Biochemist: The target is a metallopeptidase from Planctomycetia, or possibly one domain of it, and the binder is a nanobody.

Target sequence: MRTDILVLLLLLAGVSEVYSQNGQDRRNSATLEKIAIYQPNSNYRDVKLRGYTIRVNKLLMRGHAELYKQAVDVMDHQLFKIERVLTAEAIRKLQKVVIWLEYEEPHHPCAAYHPGRQWLVDNEMNPDKVKCVEISNAKNFVDWTISQPYMVLHEMAHAYHDQFLPKGFENVGVLKAFQTAIKAGQYQKVLRWNGQEVKHYSTTNQMEYFAEATEAYFGTNDYYPFIRPELELFDPGGARAVEAAWGLMKEK

Starting nanobody: QVKLEESGGGLVQAGGSLRLSCAASGSDFREYDMGWFRQAPGKEREFVADISNIGDDTYYADSVKGRFTIYRDNYKNTVYLQMNSLKPEDTAVYYCNALDVLRGQEYWGQGTQVTVSS

Predicted starting complex, target first:
Amino acid sequence: MRTDILVLLLLLAGVSEVYSQNGQDRRNSATLEKIAIYQPNSNYRDVKLRGYTIRVNKLLMRGHAELYKQAVDVMDHQLFKIERVLTAEAIRKLQKVVIWLEYEEPHHPCAAYHPGRQWLVDNEMNPDKVKCVEISNAKNFVDWTISQPYMVLHEMAHAYHDQFLPKGFENVGVLKAFQTAIKAGQYQKVLRWNGQEVKHYSTTNQMEYFAEATEAYFGTNDYYPFIRPELELFDPGGARAVEAAWGLMKEK
Amino acid sequence: QVKLEESGGGLVQAGGSLRLSCAASGSDFREYDMGWFRQAPGKEREFVADISNIGDDTYYADSVKGRFTIYRDNYKNTVYLQMNSLKPEDTAVYYCNALDVLRGQEYWGQGTQVTVSS
């Protein structure tokens, strides 16, 4: 029973349509003017994968089954890689984060983490995606994870930063490491996976800084520093901030 | 490696009813979302209905909503499609589908013919 997004907006907007006849045309005209462009939650199927809830758009599963198969294979691999490198406590926390898997949702080209409900509302997106990771385009997810092999870890790092670190995105350790690195300027021109020298994505804000440093520390990033030994030499403050945030024992 | 065998197709007059069955074997039935698709001559195969692996969620194409009901019996490893208020445009070969939602692998039955006469 697929309900158009229109029905969800009517319910959320508090049905204000003026009746034109007794019990007929019971819909409020004002609410009918705002057609929701996102699909209702009934159009999704929850699938458990490695302890995570993957909320899959039924159009992907039933209309594009080969792409769905490829996207599930990639997701399984991405989640396996995360399990191998993070602590059991961190994994238990991340498994609370629902992952939405769309066929094609136009607001983002591939993947995002949604920290705030208001941004979703303002952009006419489903507000139930708040505090969730979204794979907004299954085709791009399958294709782009070739060059971004820790894409899911990147988005999960946003979720971890927002939900599980003291003060969330204002975490003092991460913010200090970010501000120090920006002031030092070393991220302004680095090698990218495609051989070009560009501004590192981590310069965008402390959230992207943490996510990018997380990828480099635990796996392989798409910008230099690509791997942990490079990160430790290039930005030792960032490496220590990642260790502290993810609950690793300093050798130690 | 799940094998699917449809039955219950046939000739029926418009306004009539028919129940399709699809028996699954060779694998754990509870691992699969089950579905029905149909293909009329000269047309692409189209989705009709599906039901989740434990039976708690169903989804229908707009063209059949309110007329068709999918349900499953996990004890009998069988999914059913109850088709009511049949129309000539429902004439097609109906295919059973099993989807391993964890791996995205699909399995198909051989199809059963449904013909609705005016």

With both chains numbered sequentially, not by an antibody scheme, where is the site?

Structural biologist: It spans the target's helical residues K58, L59, M61, R62, Y68, K69, V72 and D73, strand residues R45, V47, K48 and L49, and loop residue N43. Basic side chains mingle there with hydrophobic ones. Every structure and outcome here is a prediction, with no measured affinity behind it.

Biochemist: The starting design is our running best, and all mutations are in the nanobody. Its Y59, in CDR2, lies against the target's K58. Does Y59N help or hurt?

Structural biologist: It is predicted to hurt, and the complex cannot be modelled reliably. Asparagine probably lacks the broad surface that tyrosine offers the lysine's hydrocarbon stem.

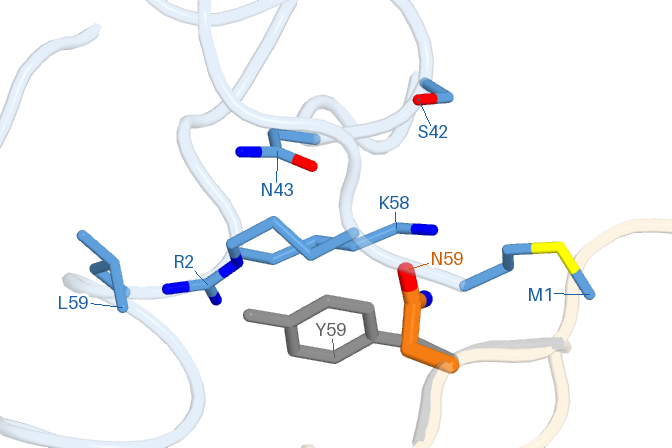
Y59N laid onto the earlier design's pose near target N43, K58 and L59, with the old side chain gray, the new one orange and target residues blue. The close-ups each come from a single predicted structure, whose polar contacts are dashed; the text follows the consensus of the predictions, so the two can differ.

Biochemist: R103, in CDR3, grazes the target's K69, V72 and D73. Which binds more tightly, R103F or the running best?

Structural biologist: The running best, by prediction. The variant's placement is uncertain. A flexible positive side chain may suit the neighbourhood of D73 better than a rigid ring.

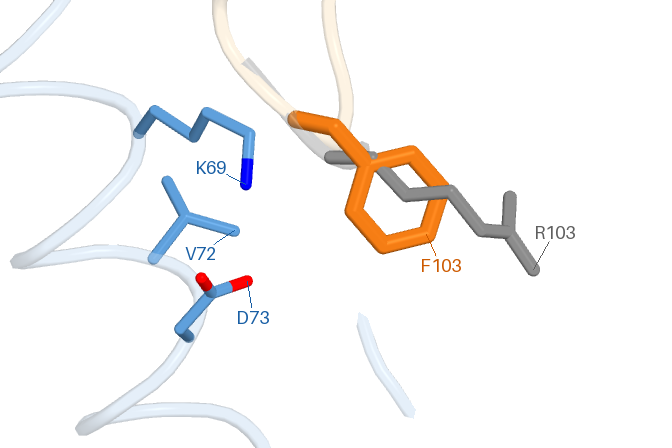
R103F with target K69, V72 and D73.

Biochemist: D100N+R103L changes that arginine along with CDR3's D100, which has no lasting target contact. How do you rate it?

Structural biologist: It hurts in the prediction, again without a trustworthy pose. Losing the charge at 103 could matter, but I cannot separate the mutations.

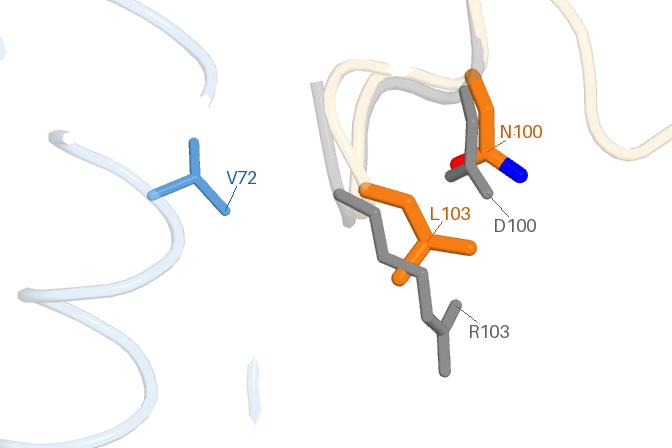
D100N+R103L with target V72.

Biochemist: G104, in CDR3, skims the target's A65, Y68 and K69. Would G104T be expected to raise or lower binding?

Structural biologist: Lower it, most likely. No dependable arrangement emerges. The loop may need glycine's small size or backbone freedom.

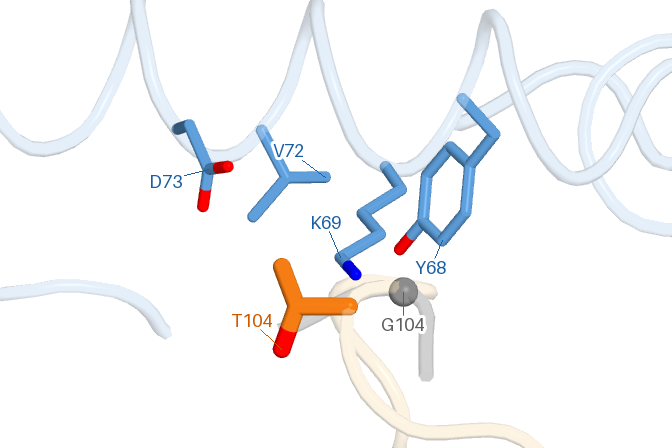
G104T laid onto the earlier design's pose near target Y68, K69, V72 and D73.

Biochemist: D33, in CDR1, forms a salt bridge with the target's R45. Does D33E help or hurt?

Structural biologist: It is computed to hurt, leaving the docking uncertain. The charge is unchanged, so perhaps the extra methylene puts the carboxylate in the wrong place.

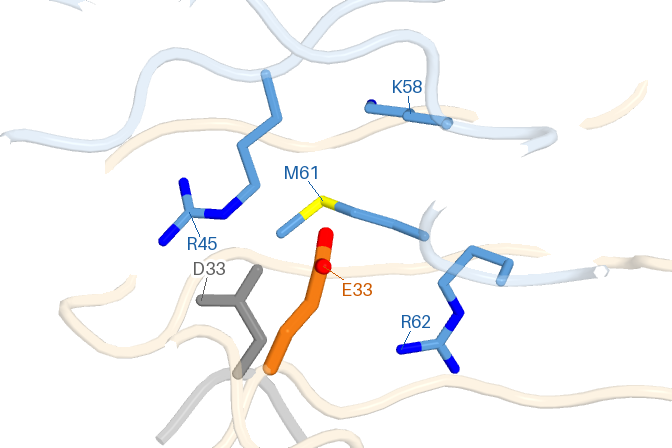
D33E with target R45, K58, M61 and R62.

Biochemist: E106, in CDR3, rests on the target's A65. Between E106S and the running best, which binds more tightly?

Structural biologist: The E106S variant is predicted to, and it becomes the running best. Serine makes no persistent target contact, so the contacts don't explain the gain. Possibly a charged group beside alanine costs more than it contributes.

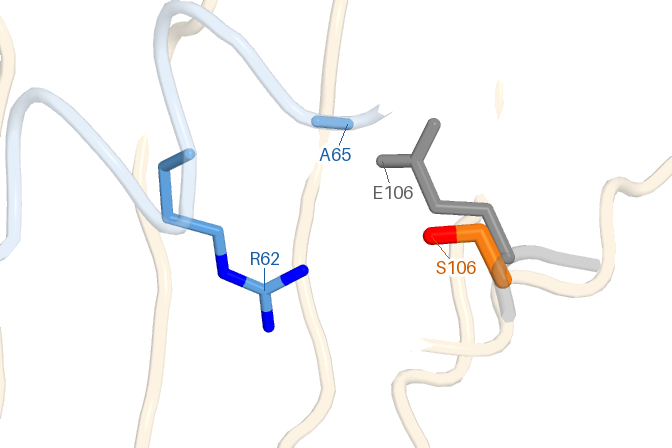
E106S with target R62 and A65.

Biochemist: N53, in CDR2, hydrogen-bonds to the target's R45. Is N53M helpful, harmful or neutral?

Structural biologist: Neutral, as modelled, so N53 stays. Methionine only brushes R45, which suggests the hydrogen bond is dispensable.

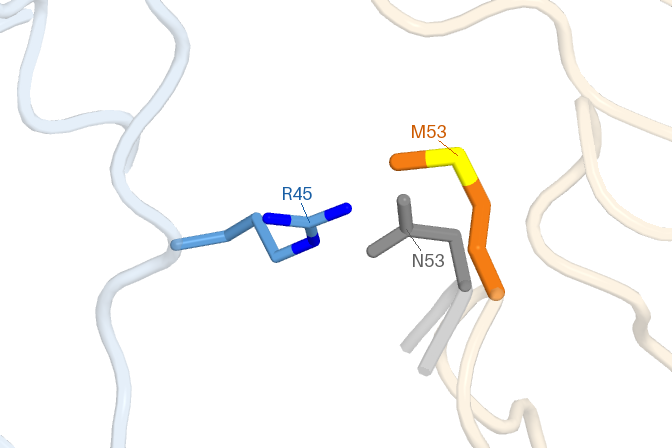
N53M with target R45.

Biochemist: Back to Y59, lying against the target's K58. Should Y59E raise or lower binding?

Structural biologist: Lower it sharply, the prediction says, and no credible pose remains. Glutamate could in principle pair with lysine, but like asparagine it seems a poor replacement for the ring's surface.

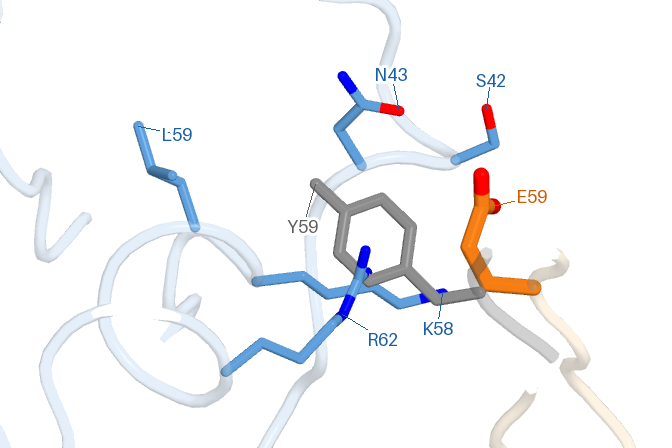
Y59E with target N43, K58, L59 and R62.

Biochemist: In CDR3, V101 nestles against the target's V47 and M61, with a backbone hydrogen bond to Y68, while Q105 lightly touches K69. Does V101L+Q105K help or hurt?

Structural biologist: It hurts badly in the prediction, and the binder has no reliable placement. Leucine may crowd the hydrophobic patch, or lysine may repel K69; either could be responsible.

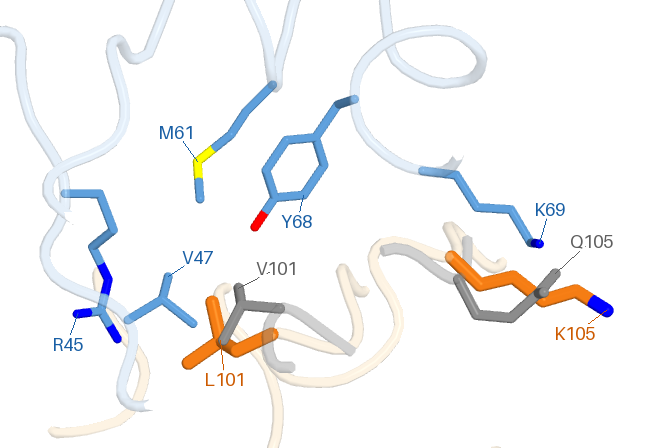
V101L+Q105K with target R45, V47, M61, Y68 and K69.

Biochemist: I54, in CDR2, makes no sustained contact with the target. Which is tighter, I54K or the running best?

Structural biologist: The I54K variant, computationally, so it joins E106S in the running best. Lysine makes no lasting contact either, and the interface offers no explanation.

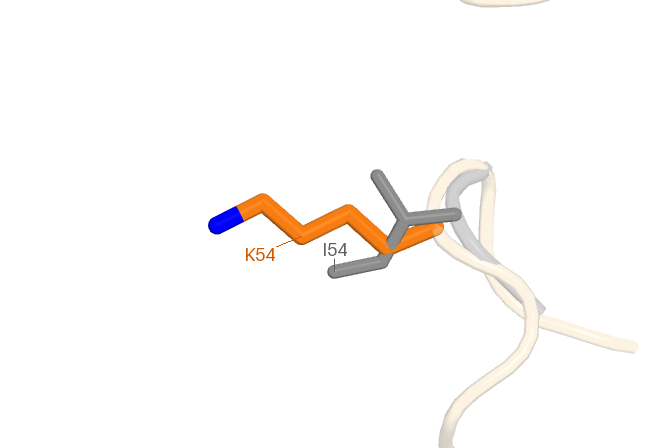
I54K, with no target residue close enough to be drawn.

Biochemist: In this background G104 skims the target's A65, Y68, K69 and V72. How do you rate G104T here?

Structural biologist: It is predicted to hurt here too. This time threonine settles against Y68, K69 and V72, but closer contact brings no benefit. That fits a loop that prefers glycine's flexibility or lack of bulk.

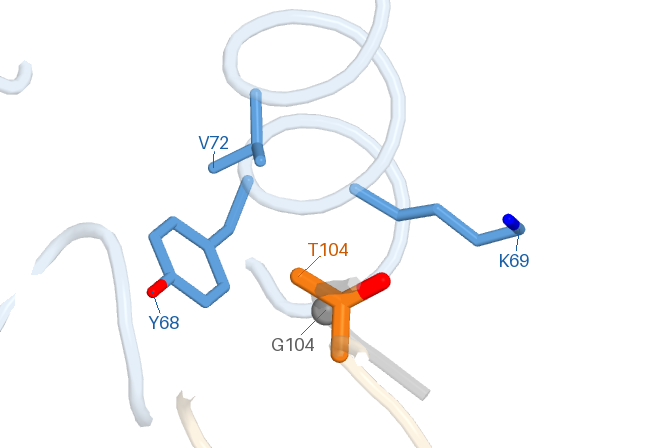
G104T with target Y68, K69 and V72.

Biochemist: G35, in CDR1, makes slight contact with the target's R62. Would you expect G35N to raise or lower binding?

Structural biologist: Lower it by a wide margin, most likely, with no convincing model of the complex. The binder's F47, D50, N97 and L99 gather around R62, and there may be no room for another side chain.

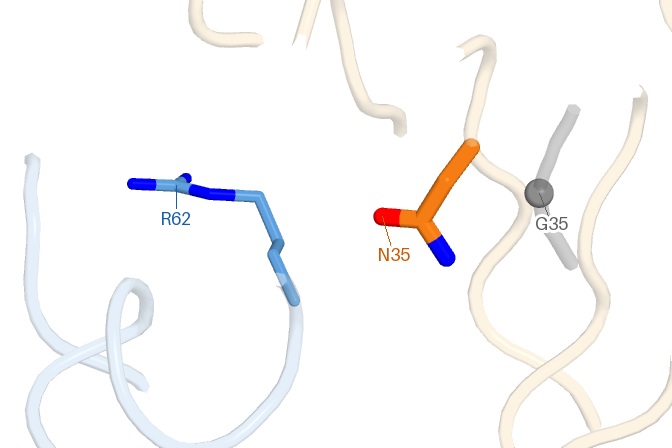
G35N with target R62.

Biochemist: Now V101 alone, on the target's V47 and M61 with its backbone bonded to Y68. Does V101Y help or hurt?

Structural biologist: It is predicted to hurt greatly. Yet tyrosine keeps those contacts and both leans on and hydrogen-bonds to R45, while the binder's F37 reaches R62. The contacts don't account for the loss, though oversized side chains would fit both this result and the leucine design.

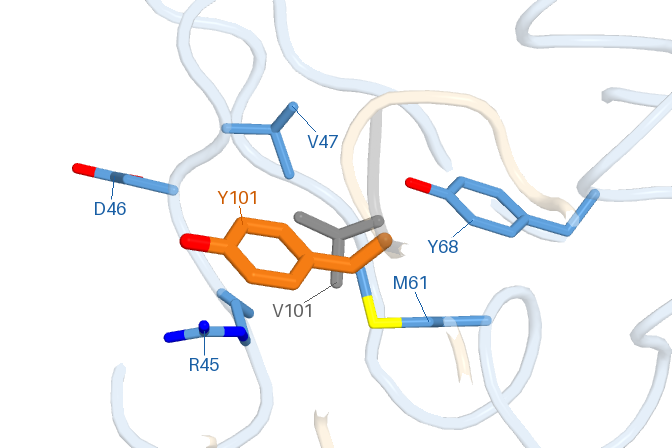
V101Y with target R45, V47, M61 and Y68.

Biochemist: D33V+Y59L replaces the aspartate paired with the target's R45 and the tyrosine beside K58. Does it or the running best bind more tightly?

Structural biologist: The running best, as computed. Valine lies against R45 and leucine against K58. The binder's D50 and D57 now form salt bridges with R45, while N53 loses its hydrogen bond. That rearrangement apparently fails to compensate, but neither mutation can be singled out.

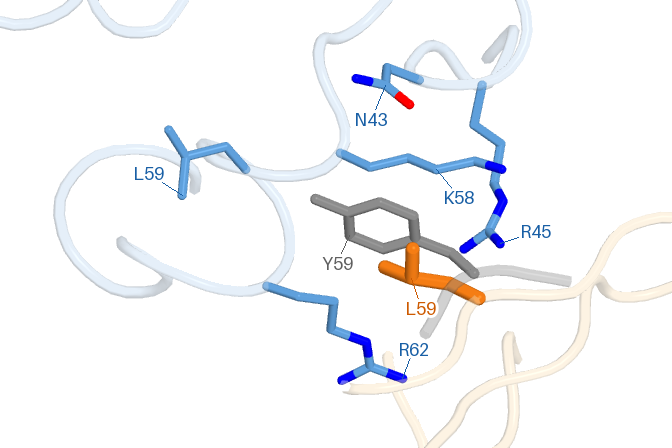
Y59L with target N43, R45, K58, L59 and R62.

Biochemist: D57, in CDR2, has a salt bridge with the target's K58, and R103 still grazes K69, V72 and D73. How do you rate D57S+R103K?

Structural biologist: It helps, by prediction, and both mutations enter the running best. S57 hydrogen-bonds to K58, as does the backbone of the binder's T58. S52 rests on R45, and Q105 gains a hydrogen bond to K69. K103 keeps arginine's charge and light contacts. Smaller serine may let CDR2 sit closer, but the credit belongs to the pair.

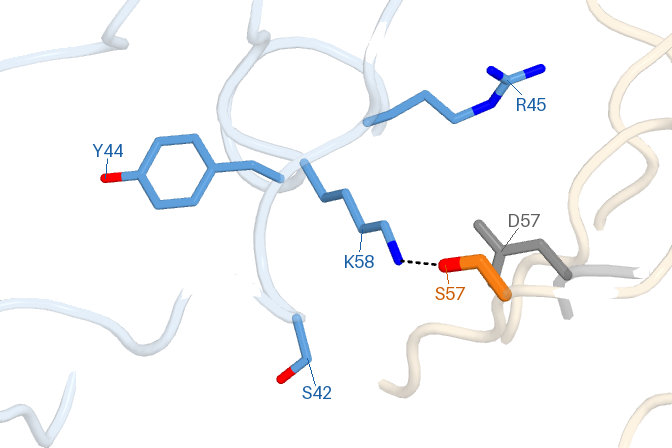
D57S with target S42, Y44, R45 and K58.

Biochemist: E31, in CDR1, has no regular contact with the target. Should E31K raise or lower binding?

Structural biologist: Neither; predicted binding is about the same, so E31 stays. Lysine also stays clear of the target, probably why reversing the charge matters little.

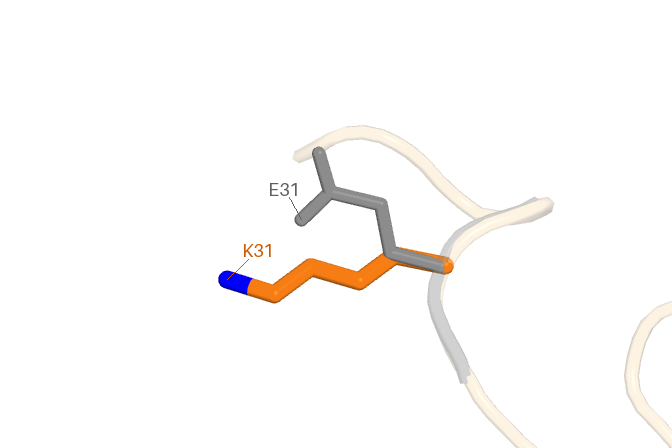
E31K, with no target residue close enough to be drawn.

Biochemist: Q105 now hydrogen-bonds to the target's K69. Does Q105E help or hurt?

Structural biologist: Neither, in the prediction, and Q105 is kept. Glutamate only brushes K69, forming no salt bridge, and the binder's T58 loses its backbone bond to K58. Those hydrogen bonds may count for little, or the favourable charge may offset their loss.

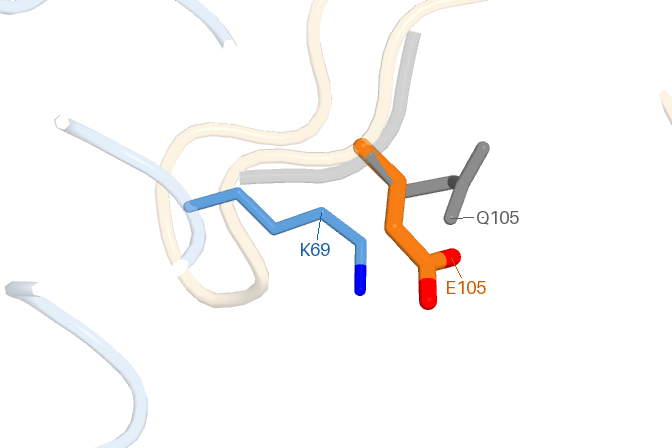
Q105E with target K69.

Biochemist: Which design is best overall?

Structural biologist: I54K+D57S+R103K+E106S. It is predicted to bind far better than the starting design, with a confidently modelled interface.

Final nanobody: QVKLEESGGGLVQAGGSLRLSCAASGSDFREYDMGWFRQAPGKEREFVADISNKGDSTYYADSVKGRFTIYRDNYKNTVYLQMNSLKPEDTAVYYCNALDVLKGQSYWGQGTQVTVSS

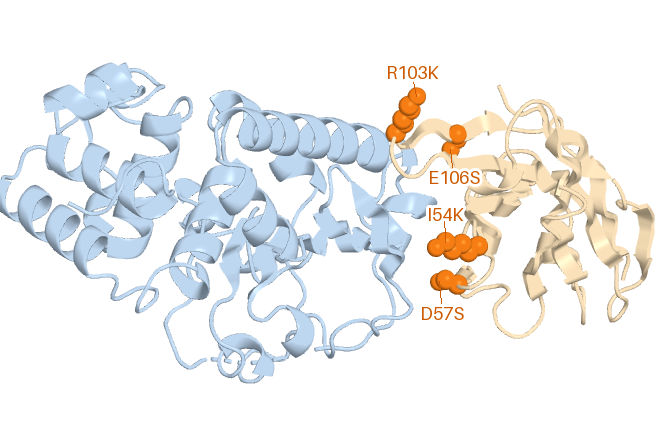
The whole final complex, with the target pale blue, the binder pale orange and side chains that differ from the start as orange spheres.

Biochemist: So what does this target want from a binder?

Structural biologist: The predictions favor short acids at its arginines: D33 facing R45, and D50 facing R62 with F47, N97 and L99 around it. At the target's K58 they favor aromatic Y59, with S57 and the T58 backbone supplying hydrogen bonds. The target's V47 and M61 suit compact V101, flanked by L99 and L102, with its backbone bonded to Y68.

At the binder's edges, they favor serine at 106, lysine at 54 and probably a positive side chain at 103, while 31, 53 and 105 tolerate the single changes tried. They argue against replacing G35 or G104, enlarging V101, lengthening D33 or trading Y59 for a smaller polar residue. Although the site is basic, neither extra negative charge nor extra contact guarantees better predicted binding.